# A minibinder against a Salinigranum universal stress protein

The starting design is a 63-residue minibinder that lays its second strand alongside a strand of its target, a universal stress protein from Salinigranum. Its first helix rests against a target helix. All structures and binding outcomes here are computed predictions, with no measurements behind them.

Target sequence: MRLLVAIDGTDASEGALDYALEMAGRLDASLLLAFVIEPAVRVTAEEGSTRRLDGTEPIDADADDDETDTQFVREALEDARTTGDRLLHEAATRADAAGVDADTRIVTGDPVEALPSLAVEASTDGIVVGHRSTANHADDVGGSVAKALIERSSVPVTVVT

Starting binder: SNSLRVFLAVEARGRWRFWTIEFGFRPSEARLIRWLRRFAAREVPDYRRIRIRYDGKVIDLRR

This is the structural model for those sequences.
Amino acid sequence: MRLLVAIDGTDASEGALDYALEMAGRLDASLLLAFVIEPAVRVTAEEGSTRRLDGTEPIDADADDDETDTQFVREALEDARTTGDRLLHEAATRADAAGVDADTRIVTGDPVEALPSLAVEASTDGIVVGHRSTANHADDVGGSVAKALIERSSVPVTVVT
Amino acid sequence: SNSLRVFLAVEARGRWRFWTIEFGFRPSEARLIRWLRRFAAREVPDYRRIRIRYDGKVIDLRR
């Protein structure tokens, strides 16, 4: 039995890892610890127009603006990978201390697509994710990754609160 | 998740303009501020100050 755990450094994902470690110990299961990097910037103006910025455009297509935005995304992705390596190492160390076998993966893409795809590719029996409890706050982005995973996953999804 | 939502306000000549900027990753604060200053200069060439709100904090900066 193998469980995919989404790690993102939040208190919610730490709770998800705690739960997954307890379940894996009881079930004699292994873990796949995943950190997802979404390489996108979305800009919404006051009038509602939305523009997407990422590192997929040619560098010399717009030397001043596109090159600067591409460089920002590239540099931020390097920082994100460094963060992911650290968080996954810490999570794997906790798994080892609990006597639980764990592998780590960094994946790039939209989490609501990347996590279900990885769960299938890695032959996992389920996905474990944290849940945000701030649904009614002004800063709540609405529709959580957890909600979208429930709709898209072909394996069971456990949302840890 | 690793996403970051930023509210940006840019002022010029007593008028404010606003953007919501969503990053699918979390840049360092230094990189974030640098990018937002360049963005503000691009959108509002004569801007005088910006206000950045994210993660419950507010940052006020002059050009």

Binder residues Phe18, Thr20, Glu22 and Gly24 form backbone hydrogen bonds along the target's Glu38 to Glu46 stretch. Binder Phe23, Phe25, Pro27 and Trp35 gather around target Phe72, while binder Arg31 and Arg42 pair with acidic side chains. Below, residues belong to the binder unless marked as the target's, and the incumbent is the best design so far.

## Trial 1: glutamine in place of Phe25, serine in place of Pro27, leucine in place of Trp35

What follows from replacing these loop and helix rings?

Prediction: Computed binding drops sharply. All three originals touch target Phe72, and the variant cannot be placed reliably. Lost nonpolar packing is a plausible cause, though no single change can be blamed.

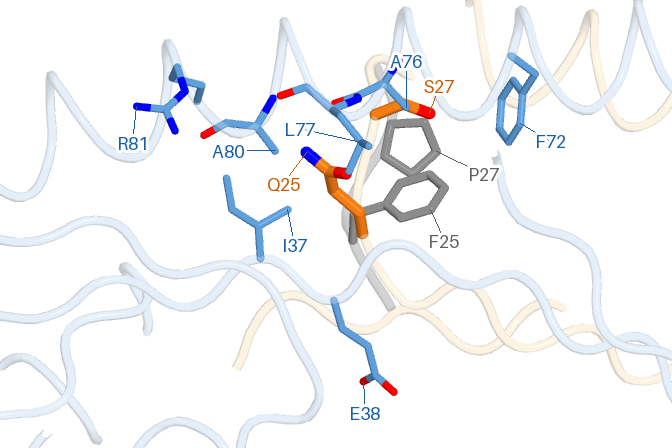
Gln25 and Ser27 overlaid on the earlier pose near target Phe72 and Ala76, with old side chains gray, new ones orange and target residues blue. Only one of the repeated predictions is pictured each time, with dashes for its possible hydrogen bonds; the discussion ignores those that don't recur across predictions.

## Trial 2: valine in place of Gly24

How does a branched side chain fare just past the second strand?

Prediction: It is expected to hurt badly. Gly24 makes backbone hydrogen bonds with target Glu38 and Ala40, whereas valine yields no dependable pose. This loop may need glycine's small size or flexibility.

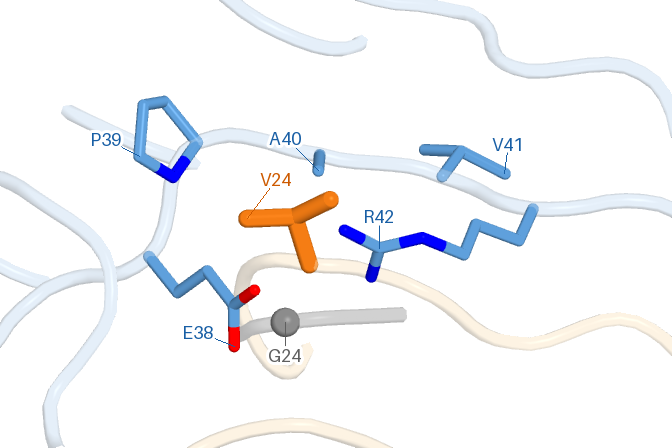
Valine in place of Gly24, overlaid on the earlier pose near target Glu38 and Ala40.

## Trial 3: leucine in place of Phe7

Does this first-strand change matter?

Prediction: It is predicted to weaken binding. Neither residue consistently touches the target, so contacts do not explain the loss.

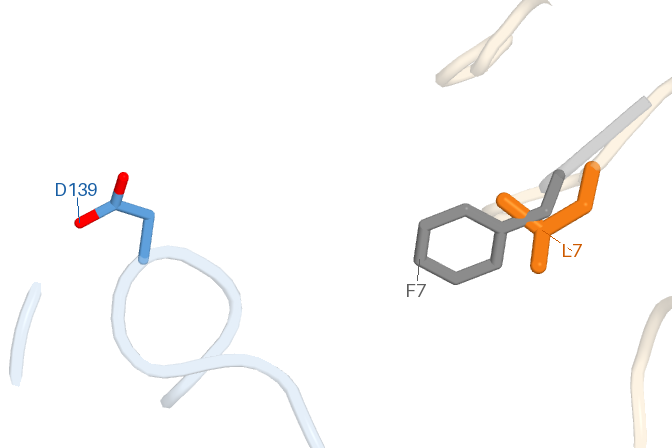
Leucine in place of Phe7, with target Asp139.

## Trial 4: tyrosine in place of Arg5, leucine in place of Ile21, phenylalanine in place of Trp35

What do these strand and helix changes do together?

Prediction: Computed binding goes down. Phe35 keeps target Phe72 but loses tryptophan's packing against target Val41 and Leu53 and its hydrogen bond to target Asp69, which Arg38 now pairs with. Leu21 adds target Val41, and position 5 loses a glancing contact. Their separate effects are unresolved here.

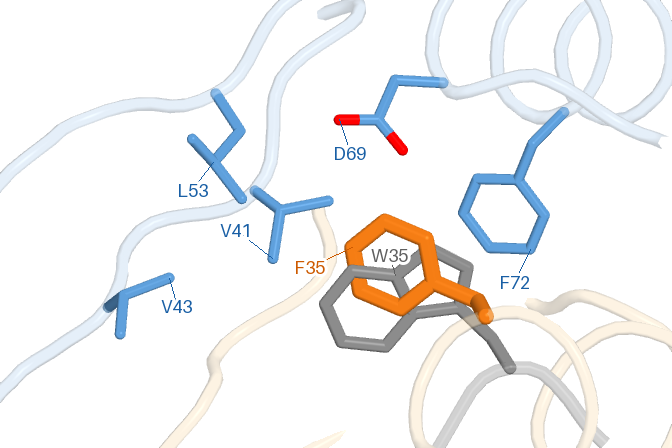
Phenylalanine in place of Trp35, near target Leu53, Asp69 and Phe72.

## Trial 5: histidine in place of Gly24

Does a polar ring suit this loop position?

Prediction: The predicted effect is strongly negative. No convincing arrangement replaces the one held by glycine's backbone bonds, suggesting a problem beyond valine's branching.

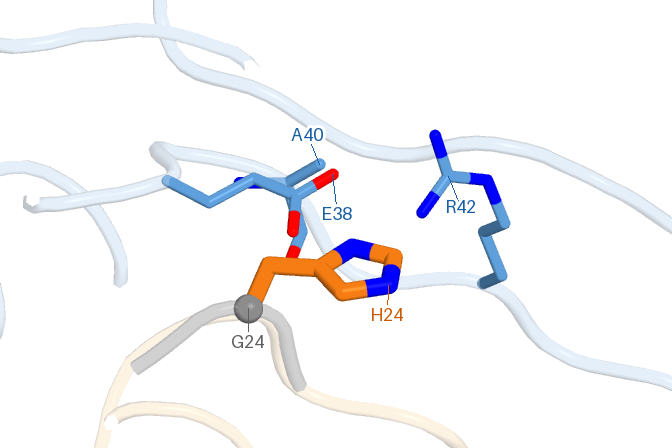
Histidine in place of Gly24, overlaid on the earlier pose near target Glu38 and Ala40.

## Trial 6: tryptophan in place of Arg5, tyrosine in place of Arg31, lysine in place of Arg42

What happens when these strand and helix arginines change?

Prediction: Computed binding falls steeply, leaving the pose uncertain. In the incumbent, Arg31 forms salt bridges with target Glu75 and Asp79, and Arg42 with target Asp65 and Asp69. Tyrosine's lack of charge may contribute, but it is not tested alone.

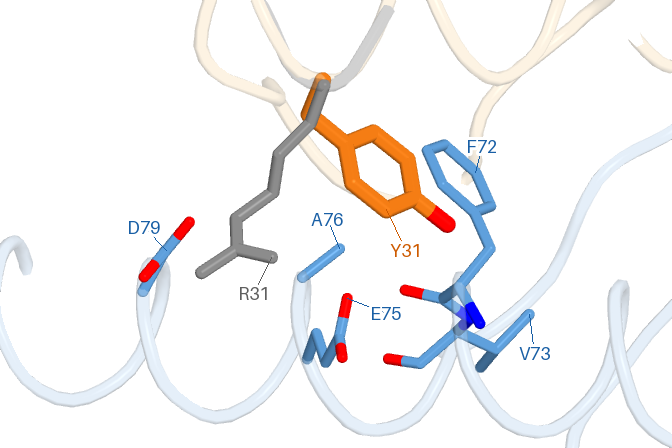
Tyrosine in place of Arg31, overlaid on the earlier pose near target Glu75 and Asp79.

## Trial 7: asparagine in place of Gly24

Can asparagine, common in turns, stand in for glycine?

Prediction: It is predicted to impair binding severely. Although asparagine can adopt some glycine-like backbone angles, no trustworthy pose preserves the bonds to target Glu38 and Ala40. Perhaps any side chain crowds this spot.

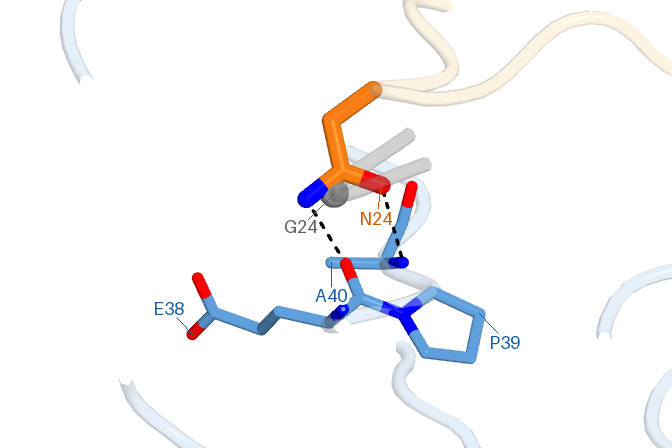
Asparagine in place of Gly24, near target Glu38, Pro39 and Ala40.

## Trial 8: asparagine in place of Pro27

How does asparagine fare farther along the loop?

Prediction: Computed binding goes far down. Pro27 rests against target Phe72, while the variant has no reliable placement. Proline probably supplies both nonpolar surface and loop rigidity.

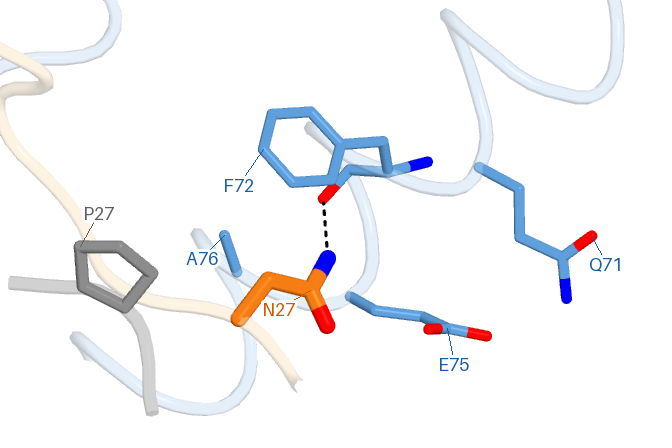
Asparagine in place of Pro27, near target Phe72 and Ala76.

## Trial 9: phenylalanine in place of Trp35

What does this helix change do alone?

Prediction: It is predicted to strengthen binding, and the variant becomes the incumbent. Of tryptophan's partners, Phe35 retains only target Phe72, but Phe25 gains target Leu77, so neighboring packing may compensate. Trial 4's loss therefore seems to involve its other changes.

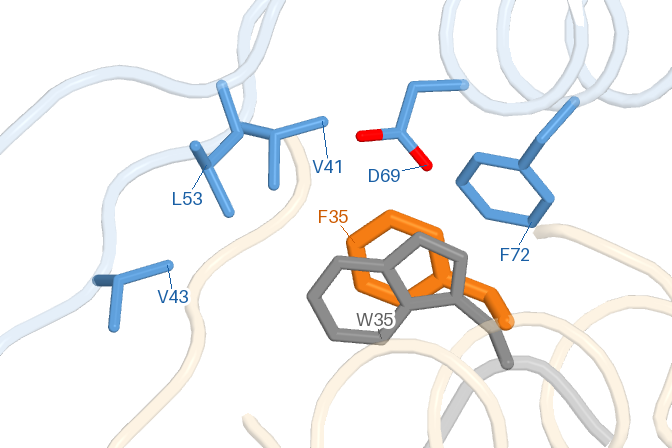
Phenylalanine in place of Trp35, near target Val41, Leu53 and Phe72.

## Trial 10: glutamate in place of Arg13, leucine in place of Phe23, leucine in place of Ser28

How does the new incumbent respond to these loop and strand changes?

Prediction: Computed binding goes up, and all three carry forward. Ser28 only grazes target Asp79, whereas Leu28 packs against it and hydrogen-bonds to it through the backbone. Leu23 keeps target Val41 and Phe72, and position 13 still makes no lasting contact. Pro27 and Arg31 gain target Ala76, while Phe25 leaves target Phe72. A better-seated loop may be responsible.

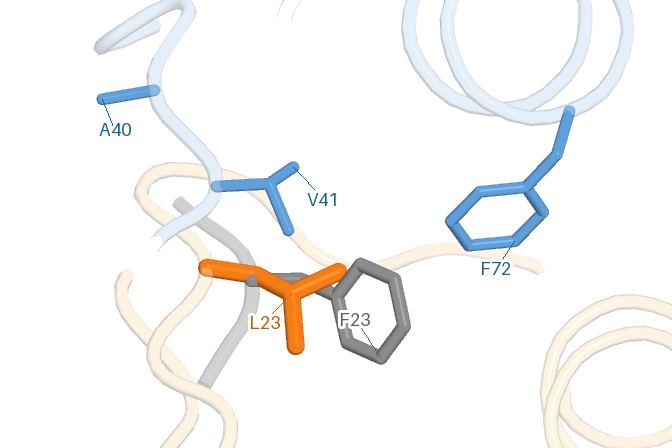
Leucine in place of Phe23, near target Val41 and Phe72.

## Trial 11: glycine in place of Ser3, serine in place of Leu28, glutamate in place of Asp55

What comes of these loop changes?

Prediction: They are expected to hurt. Position 28 returns to grazing target Asp79, and Pro27 and Arg31 lose target Ala76. Positions 3 and 55 have marginal contacts at most, before or after, which points toward Leu28 without isolating it.

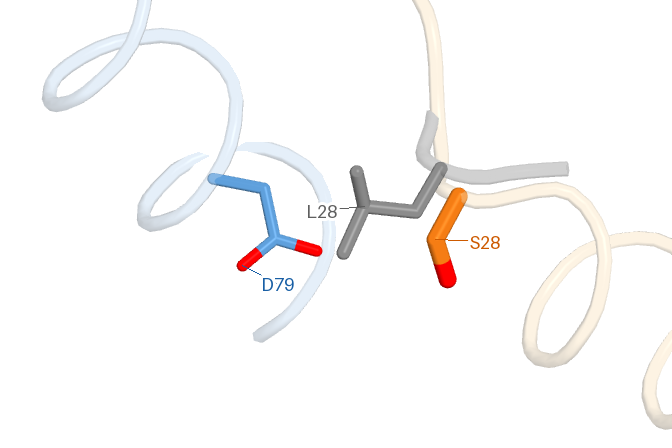
Serine in place of Leu28, beside target Asp79.

## Trial 12: tryptophan in place of Phe35

What if the helix regains its original ring?

Prediction: The predicted effect is positive, making this the incumbent. Both rings touch target Leu53 and Phe72 here, but tryptophan's NH also hydrogen-bonds to target Asp69. Phe25 gains target Ala80, and Arg42 bonds to target Asp65's backbone. Given trial 9, the preferred ring apparently depends on the surrounding sequence.

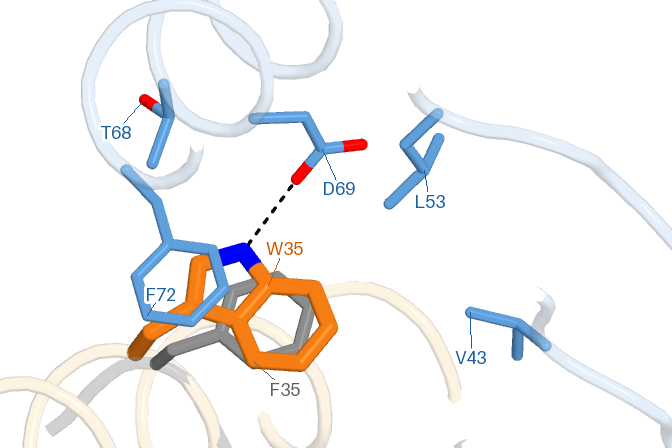
Tryptophan in place of Phe35, near target Leu53, Asp69 and Phe72.

## Trial 13: valine in place of Phe25

Does a smaller nonpolar residue suit this loop site?

Prediction: Computed binding declines. Phe25 spans target Pro39, Val41, Ala76, Leu77 and Ala80, while valine reaches only the alanines. It seems too short to bridge the target's strand and helix.

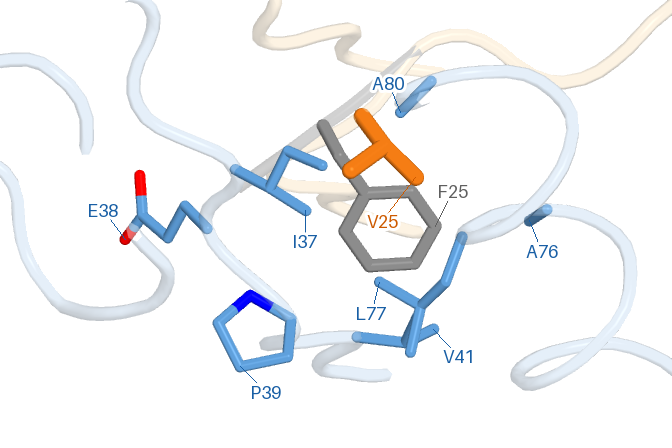
Valine in place of Phe25, near target Pro39, Val41, Ala76 and Ala80.

## Trial 14: histidine in place of Phe18

What does a polar ring do on the second strand?

Prediction: Computed binding is about unchanged, and the incumbent stays. Backbone pairing with target Glu46 persists, while packing against it gives way to further hydrogen bonding, apparently an even trade.

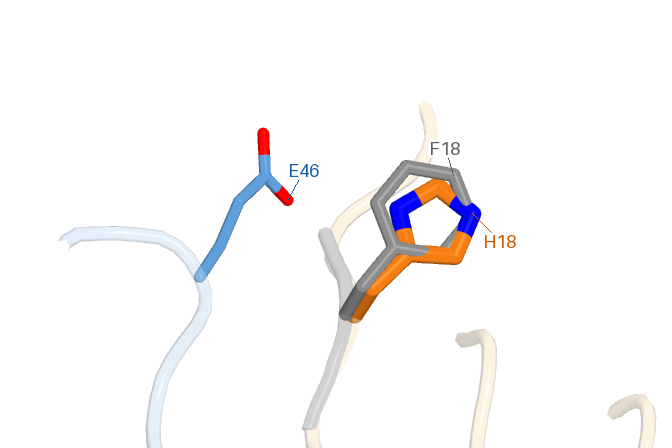
Histidine in place of Phe18, beside target Glu46.

## Trial 15: tyrosine in place of Arg26

How does trading charge for a ring affect the loop?

Prediction: The change is predicted to impair binding. Arg26 brushes target Ala76, Asp79 and Ala80, and tyrosine only the aspartate. Phe25 shifts from target Ala80 to target Phe72, and Trp19 gains target Val43. Altered seating or lost charge attraction could explain the decline.

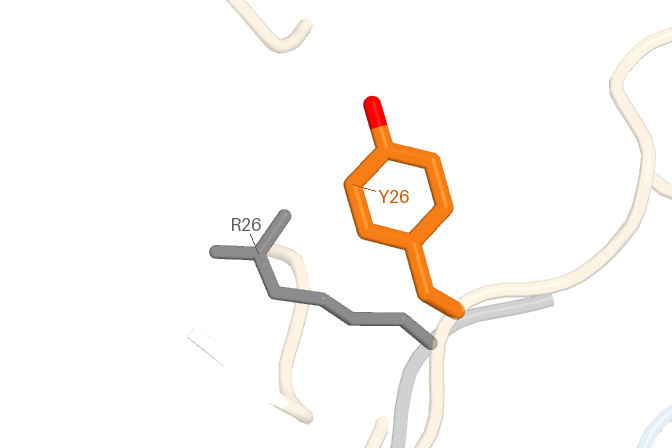
Tyrosine in place of Arg26, with no target residue close enough to draw.

## Trial 16: glutamate in place of Arg5, proline in place of Gly24, lysine in place of Arg42

What results from changing strand, loop and helix together?

Prediction: Computed binding goes down sharply. Proline, lacking a backbone NH, touches target Glu38 and Ala40 without glycine's hydrogen bonds. Lys42 keeps the salt bridge to target Asp69 but loses target Asp65, and position 5 loses target Val141. Earlier trials make proline a suspect, though any of these changes may contribute.

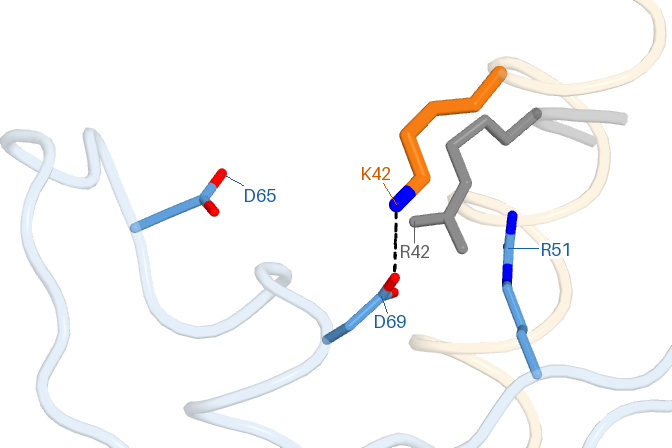
Lysine in place of Arg42, near target Arg51, Asp65 and Asp69.

## What this target wants from a binder

The best design comes from trial 12: SNSLRVFLAVEAEGRWRFWTIELGFRPLEARLIRWLRRFAAREVPDYRRIRIRYDGKVIDLRR

It carries glutamate in place of Arg13 and leucine in place of both Phe23 and Ser28, and its predicted binding is far better than the starting design's.

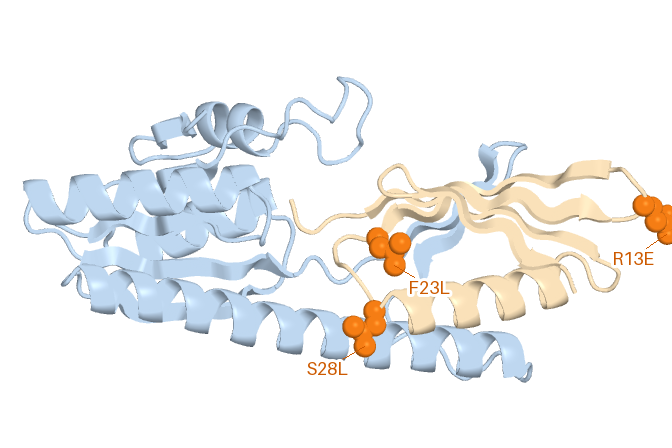
The final complex, target pale blue and binder pale orange, with side chains that differ from the start as orange spheres.

The predictions favor backbone pairing through positions 18, 20, 22 and 24, with glycine at 24 and either phenylalanine or histidine at 18. Across the target's nonpolar patch around Val41, Phe72 and Ala76, they favor a large ring at 25, proline at 27, a nonpolar residue at 23 and an aromatic at 35, preferably tryptophan in the final sequence. Along the acidic target helix, the favored design holds arginines at 31 and 42 and leucine at 28, though these are tested only in combinations.

The predictions argue against replacing Gly24 or Pro27, shrinking Phe25, or assuming that residues with little target contact, such as Phe7 and Arg26, are free to change.